Interviewer: The target is bacterial universal stress protein G, with this sequence: MSLSLLNLTRQLDPLITRAHSGREFQGRQQDMFKTIAVPFDLAHADKQIRAIDTAADLAKLYGASLTLVGVTSNMPGSSAHNPKEFADKLVEYAKTQSARTGVTFETHSSVSHDIAIDLEKKLNEAVHEIGADLVVMASHVPGFRDYLFRSHASNLATHTDLSVMIVR

The starting minibinder is: GPDDLDVELIVMRRPSPDRVEPEVVRLIVEDGVLSIEFRGERVSIVSSDPRRLRYEAAKAITEIIQAAQ

Co-folded model of the target and the binder:
Amino acid sequence: MSLSLLNLTRQLDPLITRAHSGREFQGRQQDMFKTIAVPFDLAHADKQIRAIDTAADLAKLYGASLTLVGVTSNMPGSSAHNPKEFADKLVEYAKTQSARTGVTFETHSSVSHDIAIDLEKKLNEAVHEIGADLVVMASHVPGFRDYLFRSHASNLATHTDLSVMIVR
Amino acid sequence: GPDDLDVELIVMRRPSPDRVEPEVVRLIVEDGVLSIEFRGERVSIVSSDPRRLRYEAAKAITEIIQAAQ
């Protein structure tokens, strides 16, 4: 027995209740999202396959573009000394995932002078540059969820149409 | 398992023209059950077909996001 929207809407607030008003689910899928950004930690790719698969499924469902977003450091003494090498590795990973999932992953790489301080800011800037209306990310990507909450609360972010999905 | 899902969906509510508030919905597909958690309430769907549960989850995600707009 499938979940009825009526049971859901009786227990949830009016945002959910509008879906009960007879709006056809299938007729609006391709217009939901146009651009999905995936903040991605290339050093821990194996821990993010569920997020990659989810993003690919949603891109197929919505007809949306997909972009992997990575941030690397060029600070002296850091493990990521070559931003071009990082960008090339991100592109190679995207090509592998595109072949595996059947959905094209674009890439966006940014350089940080101090990842411990500005990772979340760099990710937020990249998401805006891409024009993303949905973010899909793994739960271990540090700090970005909390950054988004702080940014909206402080009126620093103006993206009122951005939705975020954390895949655990 | 490979059909499991554990997602925290954050949508931006606009209760007035000058105010944006984040709202969190948790969706979990595990062991033949889809659970949707919102504001301390939980609803569940049970199915022996894991593809059905993932479809219901995707449908719910779409409807929640559309309702926030």

Designer: Every structure and every effect on binding here is a computational prediction, not a measurement.

Interviewer: Would L to I at position 9 make the binder better?

Designer: Probably not; it looks far worse. Both side chains, on the binder's first strand, pack against target M165. With isoleucine, however, the pose shifts, and binder E8 and I10 lose their packing on target I166 and V164. Branching closer to the backbone may disturb this stretch, despite new contacts elsewhere.

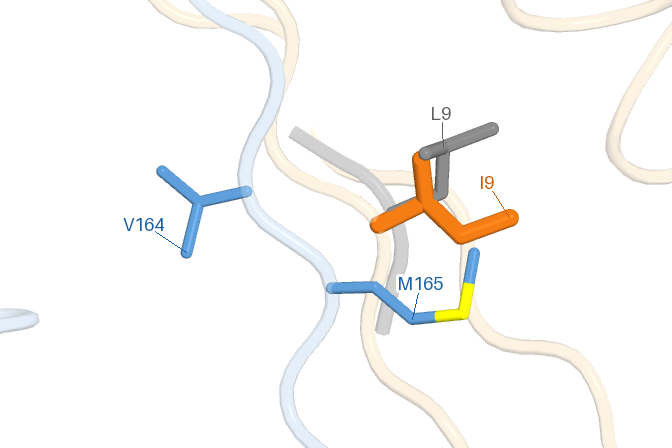
L to I at position 9 beside target V164 and M165, with the old side chain gray, the new one orange and target residues blue. Here and below, any dashes link polar atoms that lie close in one sampled model; the text follows the consensus of the predictions, so the two can differ.

Interviewer: True or false: Q in place of I at position 10 changes binding very little.

Designer: False; predicted binding deteriorates sharply. Binder I10 packs against target R145, F149 and V164, and pairs with V164 through a backbone hydrogen bond. The mutant has no reliable pose, so I can only infer that a polar amide suits this largely greasy patch poorly.

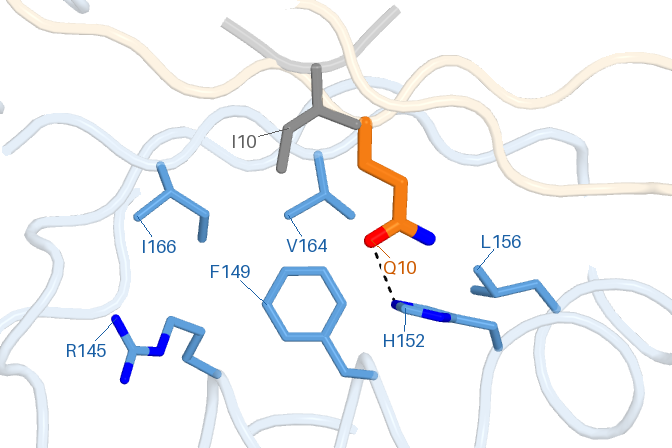
I to Q at position 10, with target R145, F149, V164 and I166.

Interviewer: What is the expected effect of I to L at position 10?

Designer: It is expected to diminish binding greatly. Again, no trustworthy pose emerges. Leucine is as large and about as hydrophobic as isoleucine, so the position seems to need isoleucine's shape or its preference for strands.

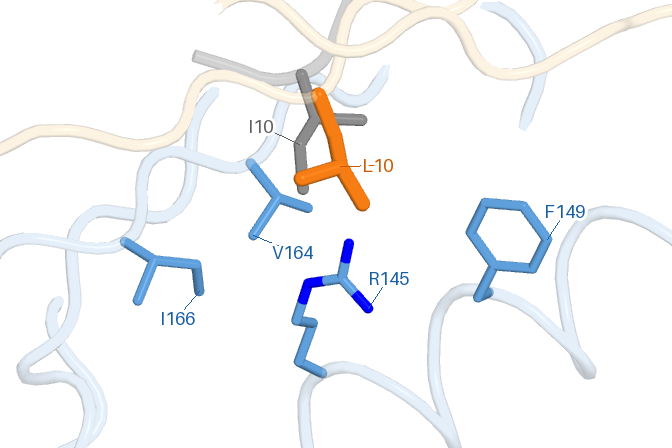
I to L at position 10, with target R145, F149, V164 and I166.

Interviewer: Would F to Y at position 38 help?

Designer: Probably, yes, and this mutant becomes the incumbent. On the binder's third strand, F38 packs against target L12, whereas Y38 only grazes target S2. The pose shifts, bringing binder I64 against target L8. The benefit may come from that rearrangement, since the tyrosine's own contacts explain little.

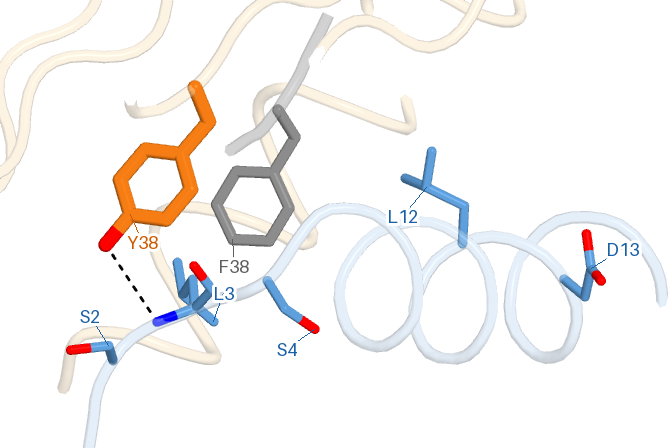
F to Y at position 38, with target S2, L3, S4, L12 and D13.

Interviewer: True or false: against the new incumbent, E to W at position 63 makes little difference.

Designer: False; predicted binding deteriorates. E63, on the binder's helix, only brushes target Q11, L12 and L15. Tryptophan packs against target L3, N7, L8 and Q11, but binder E8 loses its salt bridge to target R168. The extra packing may not repay that loss.

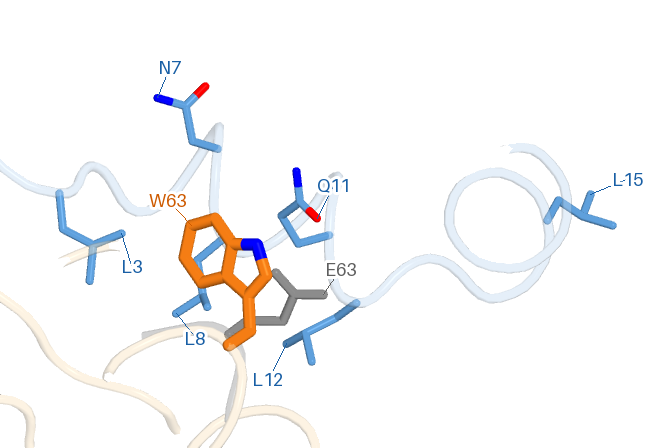
E to W at position 63, with target L3, N7, L8 and Q11.

Interviewer: What should we expect from L to Y at position 9?

Designer: Much weaker predicted binding. Tyrosine keeps the contact with target M165, adds packing on S163 and V164, and hydrogen-bonds to S163. Yet the pose moves, and binder I64 leaves target L8. As with isoleucine, a different shape here seems to unsettle the wider fit.

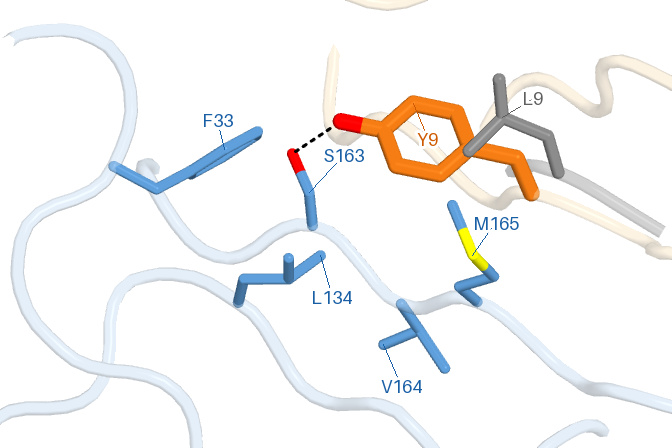
L to Y at position 9, with target S163, V164 and M165.

Interviewer: Would T to W at position 62 improve the binder?

Designer: Probably, yes. T62, on the binder's helix, packs against target M32 and Y62 and hydrogen-bonds to that tyrosine. Tryptophan instead spreads across target D31, M32 and F33. As the pose shifts, binder A58 meets target Y62, while binder I65 and Q66 leave M32. The broad ring plausibly covers this loop better. It joins Y38 in the incumbent.

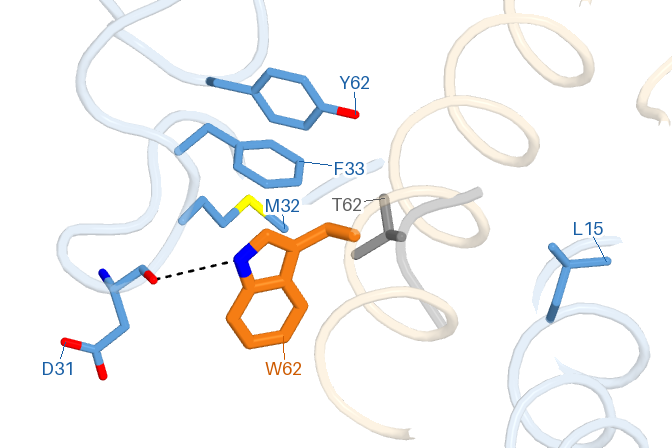
T to W at position 62, with target D31, M32, F33 and Y62.

Interviewer: True or false: E to F at position 8 hardly affects binding.

Designer: False; the prediction is far worse. E8, on the binder's first strand, forms salt bridges with target R145 and R168. Phenylalanine keeps the backbone hydrogen bond to target I166 and rests against R168, but cannot balance either charge, which is the likely cost. The pose also shifts, and binder P22 loses target F149.

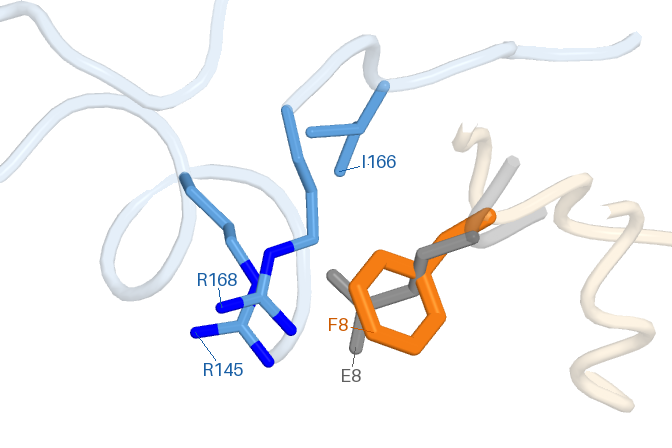
E to F at position 8, with target R145, I166 and R168.

Interviewer: What is the expected effect of I to P at position 64?

Designer: It is expected to weaken binding considerably. Binder I64 packs against target L8, while proline makes no lasting contact and the pose changes. Proline also lacks the backbone hydrogen that a helix needs for bonding, so it may distort the binder's helix.

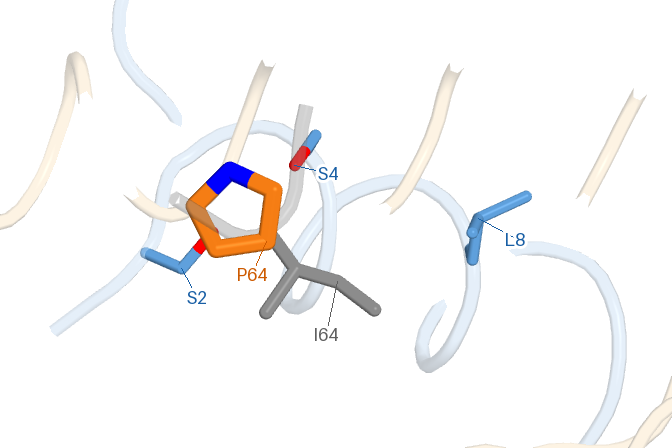
I to P at position 64, with target S2, S4 and L8.

Interviewer: Would L to M at position 34 be an improvement?

Designer: Probably not; it looks about the same. L34, on the binder's third strand, has no consistent target contact. Methionine reaches target F25 in a shifted pose, apparently without benefit, so the incumbent keeps leucine.

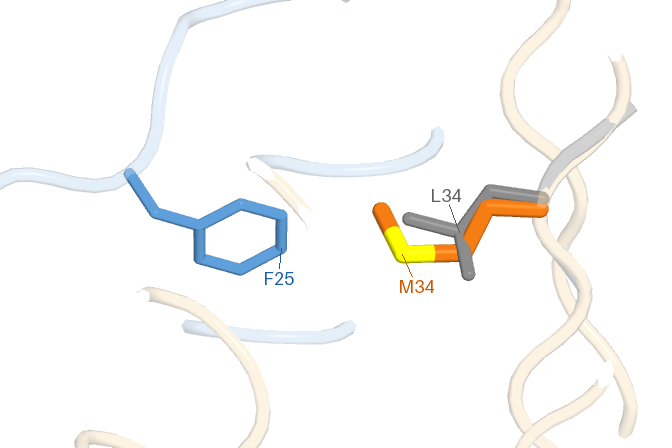
L to M at position 34 near target F25, with the old binder laid onto the new pose.

Interviewer: True or false: E to Q at position 63 changes binding very little.

Designer: True, as predicted. In the current incumbent, binder E63 forms a salt bridge with target R18. Glutamine gives that up and only skims target L8 and L12. The bridge therefore seems dispensable, and a similarly sized polar residue is tolerated where bulky tryptophan fares worse. E63 stays.

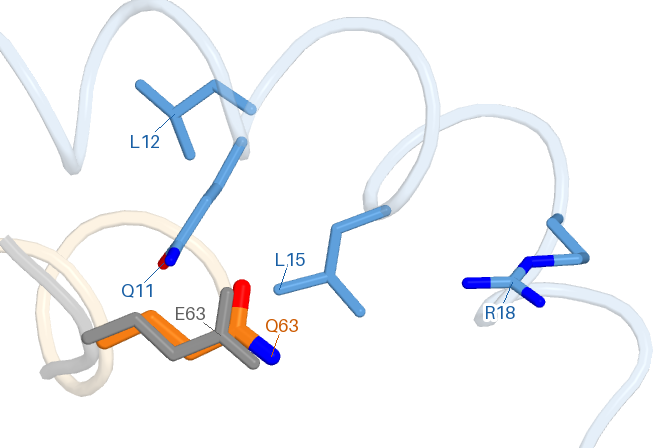
E to Q at position 63, with target Q11, L12, L15 and R18.

Interviewer: What do you expect from I to L at position 65?

Designer: It is expected to diminish binding. Both residues pack from the binder's helix against target F33 and S163, so the contacts don't explain the drop. A finer difference in fit is possible.

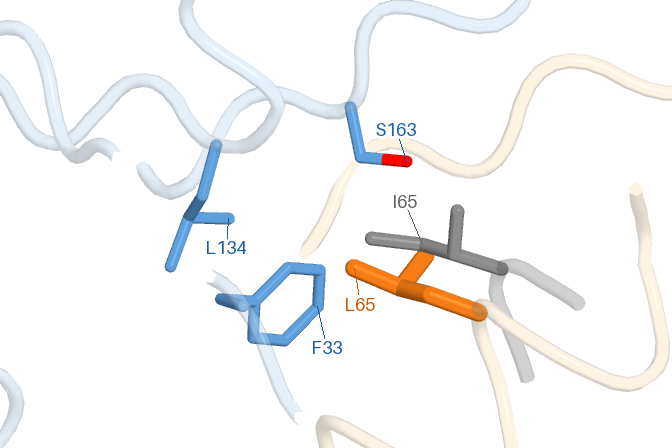
I to L at position 65, with target F33, L134 and S163.

Interviewer: Would V to E at position 43 make it better?

Designer: Probably not; it looks essentially unchanged. V43, on the binder's fourth strand, packs against target L12. In a shifted pose, glutamate touches and hydrogen-bonds to target S4 instead. The polar contact may offset the lost hydrophobic one. The incumbent keeps valine.

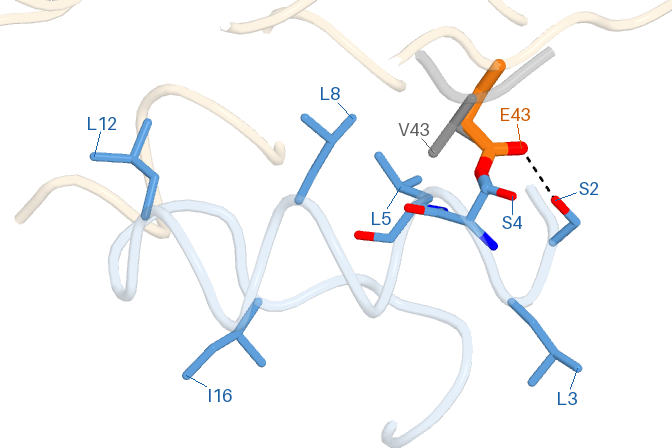
V to E at position 43, with target S4, L8 and L12.

Interviewer: True or false: E to L at position 56 leaves binding much as it is.

Designer: True, by the prediction. E56, on the binder's helix, makes no stable target contact. Leucine packs against target L15 and A19, while binder K59 gains target L15 and binder M12 gains target D161. Those additions bring no evident advantage, so the substitution is not kept.

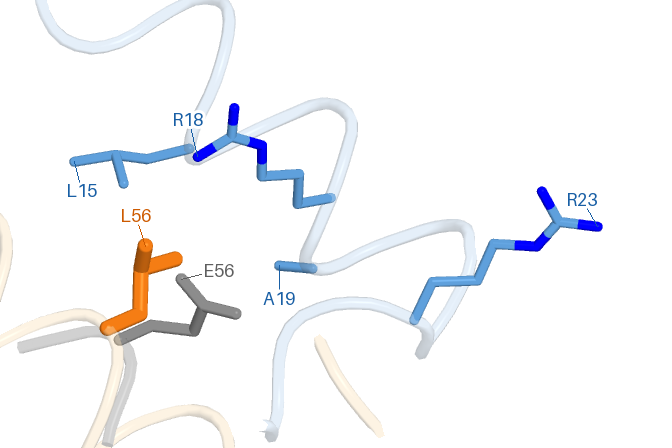
E to L at position 56, with target L15, R18, A19 and R23.

Interviewer: What is the expected effect of L to Q at position 34?

Designer: A large predicted loss. Neither residue holds a target contact, but the pose shifts. Despite gains elsewhere, binder A58 loses its packing and hydrogen bond with target Y62, and binder I61 leaves target M165. Since methionine is tolerated, I infer that a hydrophobic residue here supports the binder's own fold and positions its helix.

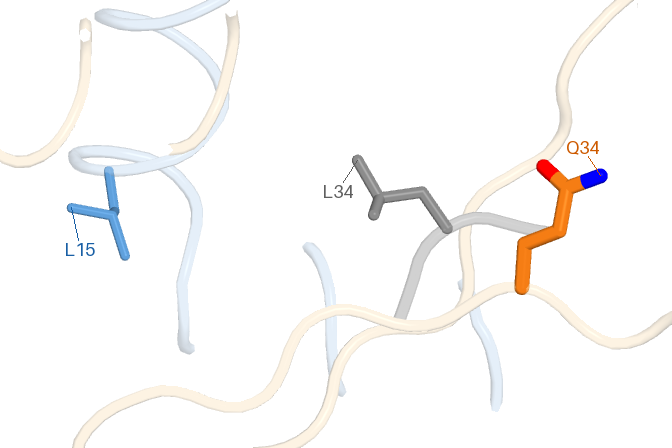
L to Q at position 34, with target L15.

Interviewer: Would K to R at position 59 help the binder?

Designer: Probably not; it looks about equal. K59, on the binder's helix, lies against target R18 and F25. Arginine keeps the positive charge but only grazes target G27 and M32. Lysine's particular contacts seem to contribute little, though it remains in the incumbent.

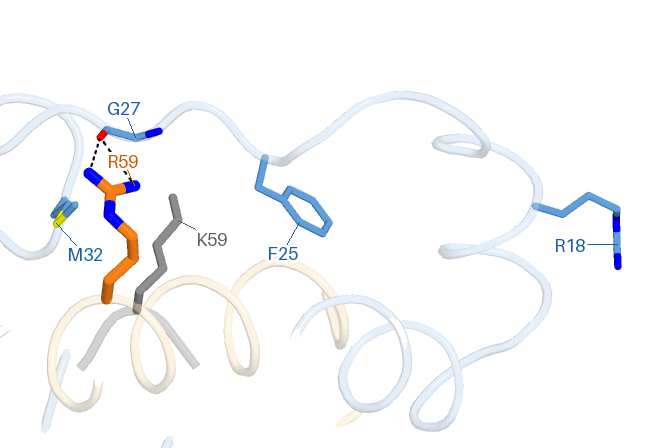
K to R at position 59, with target R18, F25, G27 and M32.

Interviewer: True or false: A to K at position 58 has little effect.

Designer: False; predicted binding deteriorates. A58, on the binder's helix, nestles against target L61 and Y62. Lysine retains the backbone hydrogen bond to Y62 and adds a salt bridge to target D57, but its packing moves to D57 and L58. Although binder W62 gains contact with target Y62, the close fit of a small side chain appears more valuable.

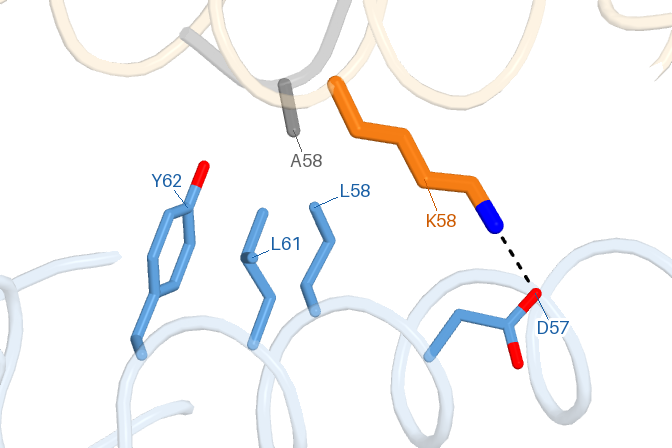
A to K at position 58, with target D57, L58, L61 and Y62.

Interviewer: Which design is best overall?

Designer: The one carrying F to Y at position 38 and T to W at position 62. It is predicted to bind far better than the start, with a confidently modelled interface. Its sequence is: GPDDLDVELIVMRRPSPDRVEPEVVRLIVEDGVLSIEYRGERVSIVSSDPRRLRYEAAKAIWEIIQAAQ

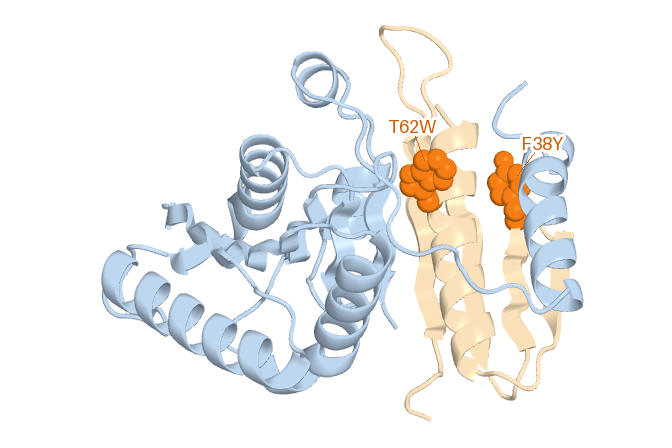
The final complex, with the target pale blue, the binder pale orange and the substituted side chains at positions 38 and 62 as orange spheres.

Interviewer: What does this target want from a binder?

Designer: The predictions favor a strand that pairs with the target's backbone at V164, I166 and R168. On that binder strand, they favor acidic E8 between the target's arginines, leucine at 9 against target M165, and isoleucine at 10 against target F149.

On the binder's helix, they favor small A58 beside target L61 and Y62, a broad aromatic at 62 over target M32 and F33, and isoleucines at 64 and 65 against target L8 and F33. They also prefer tyrosine at binder position 38, which in the final model packs against target L5 and L8. Binder positions 43, 56 and 59 each tolerate the alternative tried.

They argue against proline within the helix, a polar residue at 34, bulk at 58 or 63, and swapping leucine and isoleucine at 9, 10 or 65. An added contact or salt bridge alone is no assurance of better predicted binding.